Biochemist: The target is an HMA domain-containing protein from Mycoplasmatota: MDMEKHMSIKGITCAGCLNRIDQGLKALGVFKFDYDFVNHDALIFYDDEDTSIDEIIKTINDMGYEANSI

The starting binder is a nanobody, numbered sequentially along its chain: QVQLVESGGGLVQAGGSLRLSCAASESISNFLFMGWFRQAPGPEREFVATILIISGSPYYRNSVKGRFTISRDNAKNTVYLQMNNMKPEDTAVYYCAALPDSDYSSSDDYWYWGQGTQVTVSS

Modelled complex:
């Protein structure tokens, strides 16, 4: 089932950081990532057959950013 | 131009085990992710397991958690997939894949892919 979830992400300082996160999240079956620079939050679109919100948060944190559920 | 060579595929009975290997033509320390995707007839390739190279943290498709284990040997530039308690639904061509770690100045997909290895689980 396709899922849409909110999260906060800190540590994003440039467009390259967003592209790095976007490409890394495709490794987990995330098919869309929309980040809001004003509010420092994101919409994450994924298939729950491939991954979970907990795995996505873990991945972003392991990549050196700080992600939390909203 | 990175080359990825898979090995270890074959025929196994349900409940059995196989171990896949993927050797890279260069140091895997240059990758952000490396791992395995699979394709059964009809559907697109699906995520199976990947490893974040900098941390060594593994990630698994939910249906394989507890049954499959991804690991690596940096000295051999090789990633392994140990597949235990295999089921007929695991039947697919398994592809090794690697994502280089770059600044990604565009949104292009930069994944490298192996040629694939057939895994067949008989009931």
């Amino acid at each position: 089932m396709d899922m849409e979830k909110h999260m906060s992400i800190k540590g994003i300082t440039c467009a390259g950081c967003l592209n790095r996160i976007d490409q890394g999240l495709k490794a987990l079956g995330v098919f869309k990532f929309d980040y809001d620079f004003v509010n420092h939050d994101a919409l994450i679109f994924y298939d729950d057959e491939d991954t979970s919100i907990d795995e996505i948060i873990k991945t972003i944190n392991d990549m050196g950013y700080e992600a939390n559920s909203i | 131009q990175v080359q990825l060579v898979e090995s270890g595929g074959g025929l196994v009975q349900a409940g059995g085990s196989l171990r896949l290997s993927c050797a890279a033509s260069e140091s895997i320390s240059n990758f952000l992710f490396m791992g395995w995707f699979r394709q059964a007839p009809g559907p697109e390739r699906e995520f199976v397991a990947t490893i974040l190279i900098i941390s060594g943290s593994p990630y698994y498709r939910n249906s394989v958690k507890g049954r499959f284990t991804i690991s690596r040997d940096n000295a051999k530039n090789t990633v392994y997939l140990q597949m235990n308690n295999m089921k007929p639904e695991d039947t697919a061509v398994y592809y090794c894949a690697a994502l280089p770690d770059s600044d990604y100045s565009s949104s292009d997909d930069y994944w490298y892919w192996g040629q694939g290895t057939q895994v067949t689980v008989s009931s």

Structural biologist: All the structures and binding outcomes here are computed predictions rather than measurements.

Biochemist: The binder's D101, in CDR3, forms a salt bridge with the target's R20. Should I expect D101R to boost binding?

Structural biologist: No, expect a steep decline, and the model cannot place the variant with confidence. The mutation probably replaces an attraction with repulsion between two arginines. The starting design remains the running best.

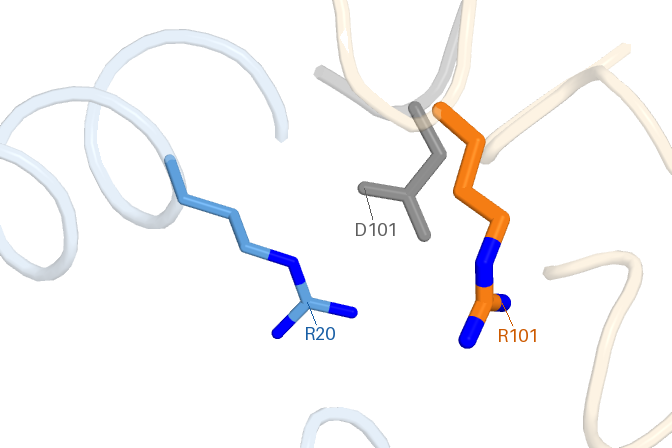
D101R overlaid on the earlier pose near target R20, with the old side chain gray, the new one orange and target residues blue. Here and below, any dashes link polar atoms that lie close in one sampled model; the text counts only contacts that most of the models share.

Biochemist: D109, also in CDR3, only grazes the target's Q23. If I introduce D109N, does binding go down?

Structural biologist: No, it is predicted to go up. N109 brushes the target's N19 and Q23, which hardly explains the gain, though shedding a negative charge may help against an acidic target. This variant becomes the running best.

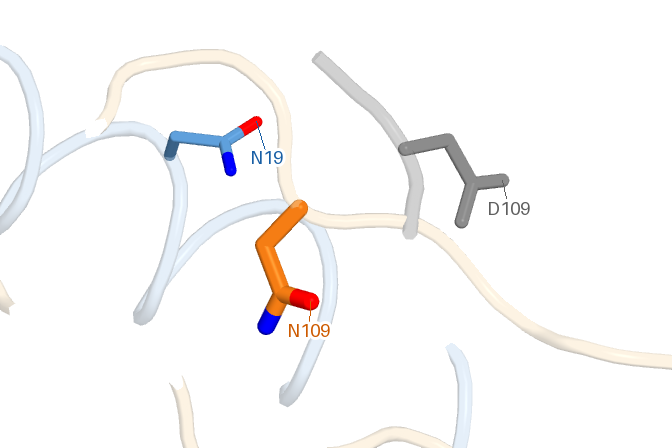
D109N near target N19, with the old binder overlaid on the new pose.

Biochemist: In CDR2, Y59 rests against the target's L28 and T59 and hydrogen-bonds to that threonine. Is Y59G tolerated without loss of affinity?

Structural biologist: No, predicted affinity falls sharply, and no reliable pose emerges. Glycine offers neither the ring nor the hydroxyl, and its flexibility may also loosen the binder's backbone.

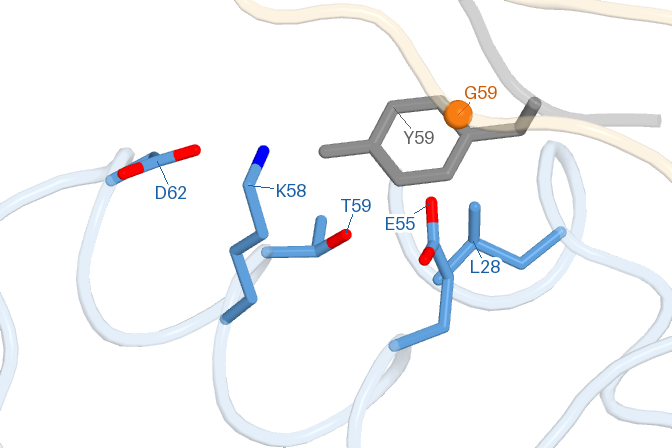
Y59G with target L28, E55, K58, T59 and D62.

Biochemist: Back at the binder's D101, which pairs with the target's R20, does D101Y reduce binding?

Structural biologist: Yes, the model predicts a large reduction and leaves the pose uncertain. Tyrosine is neutral, so repulsion cannot be the whole story at this position. Losing the salt bridge is the likely common cause.

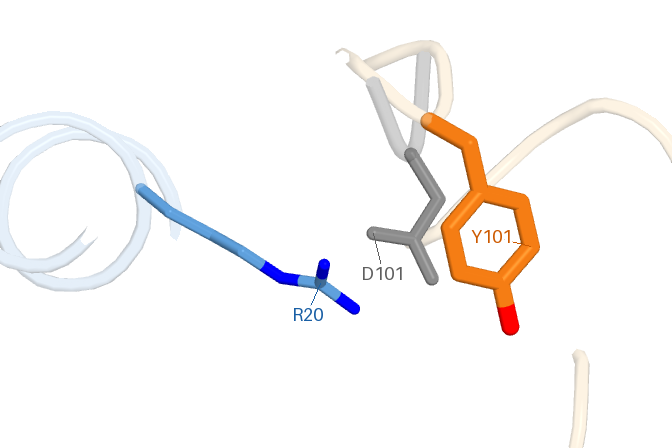
D101Y with target R20.

Biochemist: I54 in CDR2 makes only glancing contact with the target's D62. Does I54R cost us anything in binding?

Structural biologist: Yes, some binding is lost in the prediction. R54 ends up near the target's R20, where the like charges probably repel. The binder also loses F33's contact with target L28 and the hydrogen bonds from S57 to target K58 and from Y59 to target T59. We keep isoleucine.

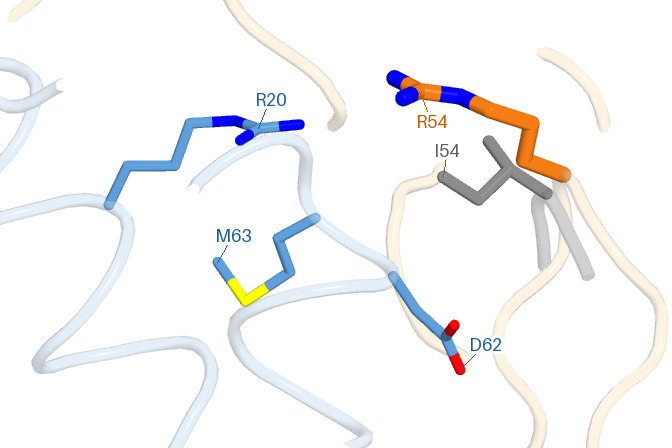
I54R with target R20, D62 and M63.

Biochemist: Nearby in CDR2, L52 lies against the target's D62. Should I expect L52V to boost binding?

Structural biologist: No, expect a large decline, with no dependable model of the complex. Valine is still hydrophobic, but it is shorter and branches closer to the backbone, so it may not reach the target's helix.

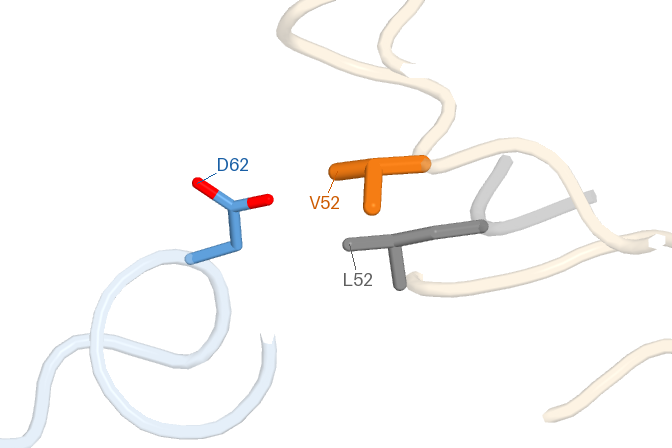
L52V with target D62.

Biochemist: In CDR1, L32 leans on the target's R20. So if I introduce L32Q, does binding go down?

Structural biologist: Yes, predicted binding drops steeply, and the variant has no convincing pose. Arginine has a hydrocarbon stretch beneath its charged tip, which leucine may cover better than a polar amide can.

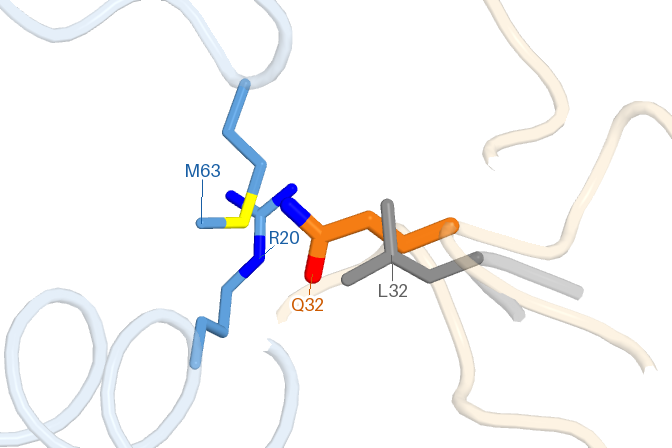
L32Q with target R20 and M63.

Biochemist: Y104 in CDR3 makes a backbone-to-backbone hydrogen bond with the target's G16. Is Y104S tolerated without loss of affinity?

Structural biologist: Yes, predicted affinity is about unchanged. S104 just skims the target's C14 and G16, while the binder's W111 picks up a contact with target K26. The ring seems dispensable, or the new contact compensates. With no clear gain, the running best keeps Y104.

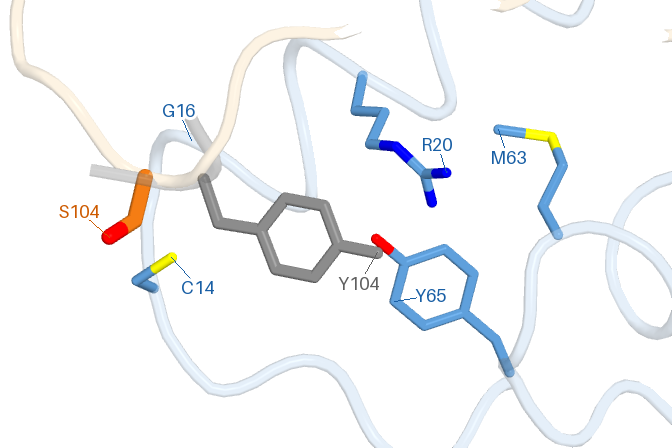
Y104S with target C14, G16, R20, M63 and Y65.

Biochemist: L99, in CDR3, sits against the target's Q23. Does L99Y reduce binding to the target?

Structural biologist: Yes, it is expected to reduce it greatly, and the model settles on no trustworthy pose. The space beside that helix may suit leucine but be too tight for a larger side chain with a polar end.

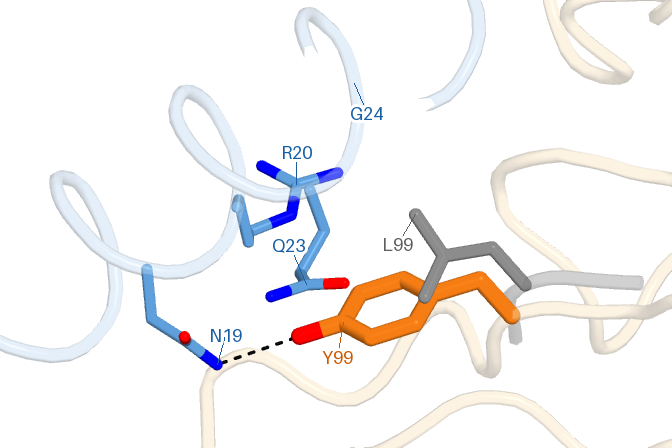
L99Y with target N19, R20, Q23 and G24.

Biochemist: The binder's Y59 still covers the target's L28 and T59 and hydrogen-bonds to the latter. Does Y59T cost us anything?

Structural biologist: Yes, much of the predicted binding is lost, and the placement is again uncertain. Threonine has a hydroxyl, but on a far shorter side chain. Together with the glycine variant, this suggests the site needs tyrosine's reach and broad ring.

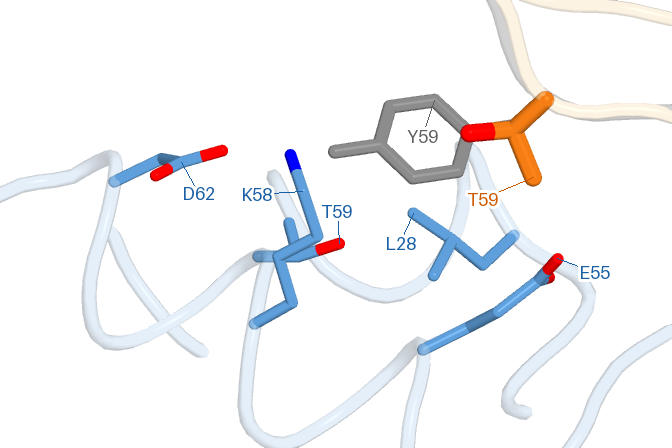
Y59T overlaid on the earlier pose, with target L28, E55, K58, T59 and D62.

Biochemist: T50 in CDR2 touches the target's A27 and hydrogen-bonds to its backbone. Should I expect T50K to boost binding?

Structural biologist: No, expect a marked decline. K50 keeps both interactions and even reaches the target's L28, but the binder's framework residue F47 loses its contacts with target A27, L28 and D50. The long, charged lysine probably fits poorly here and disrupts the packing next door.

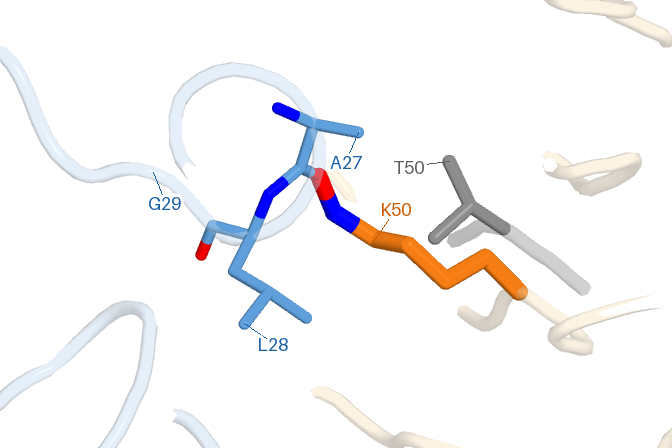
T50K with target A27, L28 and G29.

Biochemist: Starting again from the binder's T50, with its contact and hydrogen bond to target A27, does binding go down if I introduce T50I?

Structural biologist: Yes, it drops a long way in the prediction, with no credible pose. Isoleucine is bulkier and cannot donate a side-chain hydrogen bond. Since lysine keeps that bond and also fares badly, fit probably matters as well.

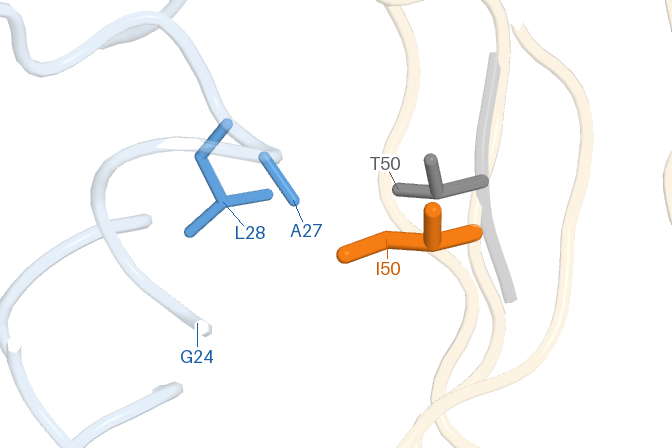
T50I with target G24, A27 and L28.

Biochemist: The binder's D101 still forms its salt bridge with target R20. Now that N109 is in place, is D101R tolerated without loss of affinity?

Structural biologist: No, the predicted loss is again severe and the pose unresolved. N109 does not appear to relieve the need for a negative partner opposite R20.

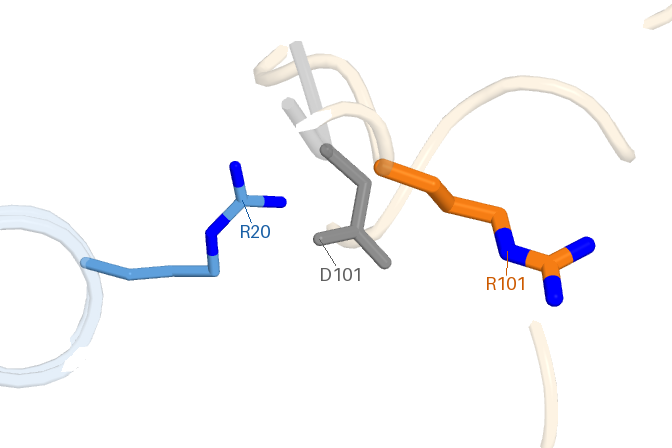
D101R with target R20.

Biochemist: S55 in CDR2 is only just in touch with the target's D62. Does S55N reduce binding?

Structural biologist: No, it increases predicted binding. N55 forms a hydrogen bond with D62, probably because its amide reaches farther than serine's hydroxyl and is a good donor to a carboxylate. The running best now carries D109N and S55N.

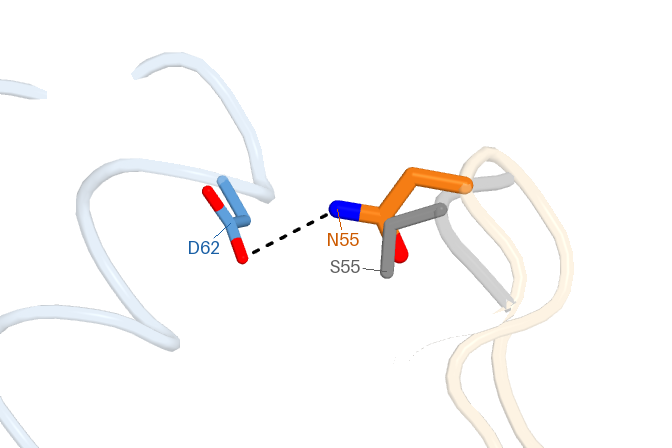
S55N with target D62.

Biochemist: The binder's T50 is still against target A27, hydrogen-bonded to its backbone. Does T50V cost us anything in binding?

Structural biologist: Yes, the computed cost is heavy, and the model has no firm placement for it. Valine is nearly threonine's shape, with a methyl replacing the hydroxyl, so this points to the hydrogen bond. All three replacements together suggest a need for a side chain that is both small and able to donate one.

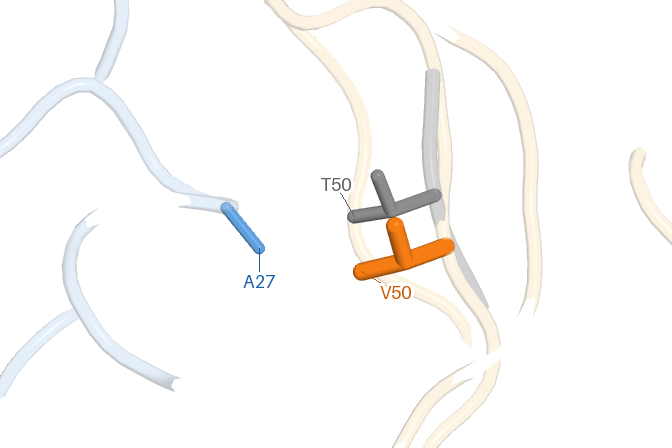
T50V with target A27.

Biochemist: F33 in CDR1 nestles against the target's G24, A27, L28 and T59. Should I expect F33H to boost binding?

Structural biologist: No, expect a decline. Of those contacts, H33 keeps only A27. The binder's T50 also loses its hold on A27, and Y104 its hydrogen bond to target R20. New contacts from the binder's Y59 and K65 to target E55, and from R61 to target E49, do not make up the difference. A smaller, more polar ring probably fills this largely hydrophobic patch less well, so F33 stays.

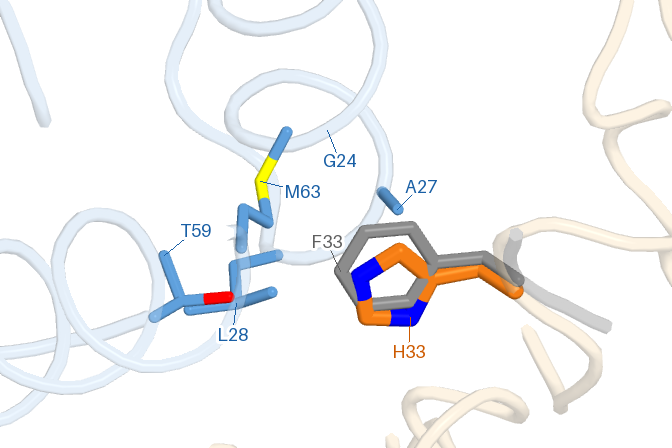
F33H with target G24, A27, L28, T59 and M63.

Biochemist: Returning to the binder's L99, against the target's Q23, does binding go down if I introduce L99R?

Structural biologist: Yes, it is predicted to plunge, and the binding mode is left in doubt. Like tyrosine, arginine is longer and more polar than leucine, which supports the idea that this spot suits a compact hydrophobic residue.

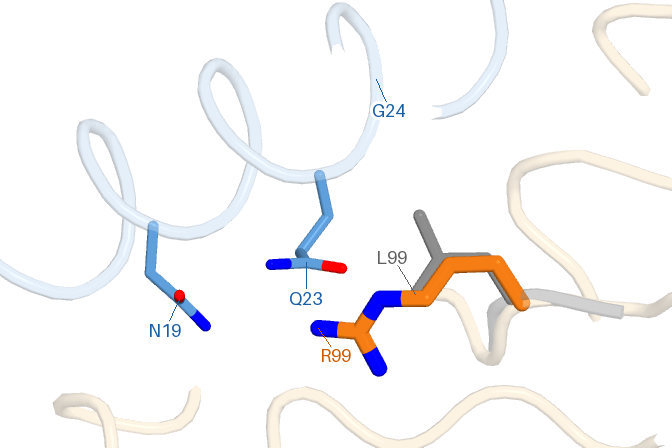
L99R with target N19, Q23 and G24.

Biochemist: D103 in CDR3 has no consistent contact with the target. Is D103H tolerated without loss of affinity?

Structural biologist: Yes, and predicted affinity even improves. H103 settles against the target's R20, while the binder's Y104 gives up both its packing and its hydrogen bond there. Histidine's flat ring may suit the arginine better, though the loss of another negative charge could also contribute. This variant becomes the running best.

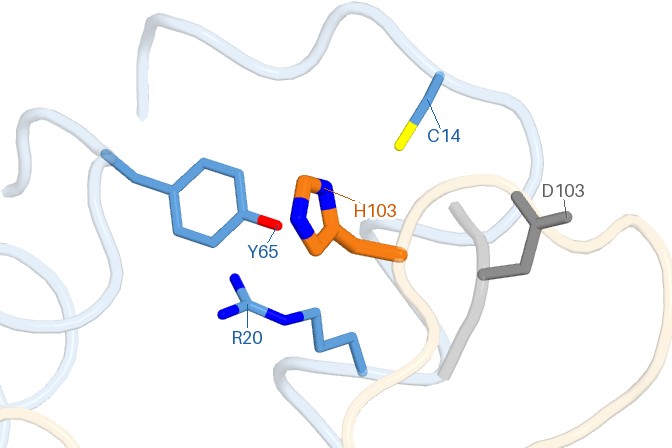
D103H with target C14, R20 and Y65.

Biochemist: Which design comes out best overall?

Structural biologist: The one combining S55N, D103H and D109N. It is predicted to bind far better than the starting design, and its interface is modelled with confidence. In it, the binder's N109 also makes a backbone hydrogen bond to target N19.

Its sequence is: QVQLVESGGGLVQAGGSLRLSCAASESISNFLFMGWFRQAPGPEREFVATILIINGSPYYRNSVKGRFTISRDNAKNTVYLQMNNMKPEDTAVYYCAALPDSHYSSSDNYWYWGQGTQVTVSS

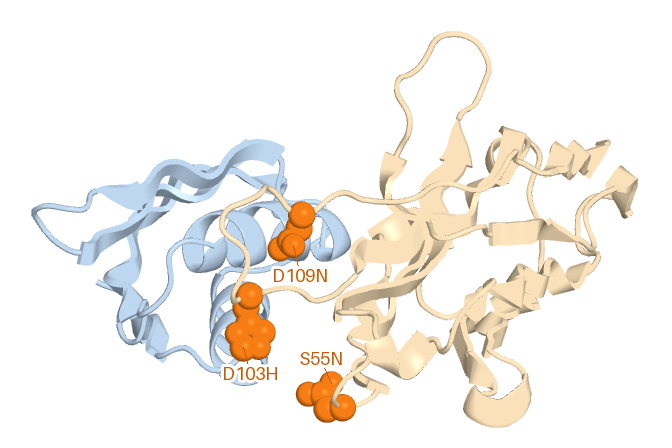
The whole final complex, with the target pale blue, the binder pale orange and the side chains that differ from the start as orange spheres.

Biochemist: What does this target want from a binder?

Structural biologist: The predictions favor aromatic cover for the target's patch around A27, L28 and T59, supplied by the binder's F33, F47 and Y59, with the small hydrogen-bond donor T50 meeting the backbone of A27. F47's role is inferred from its contacts, as no variant changes it.

At the target's R20, they favor the binder's acidic D101, the hydrophobic L32 and the ring of H103. The target's D62 suits L52 for packing and N55 as a donor, and its Q23 suits the compact L99. At the edge, neutral N109 does better than aspartate, and position 104 accepts serine, at least before H103 is introduced.

The changes to avoid, by these predictions, are removing the acid at 101, placing positive charge near target R20, shortening the side chains at 52 or 59, making 32 or 33 more polar, and putting longer, polar residues at 99. Position 50 should keep both its small size and its hydroxyl. The predicted gains all come from positions that start with little or no contact, while the close-fitting core is left intact.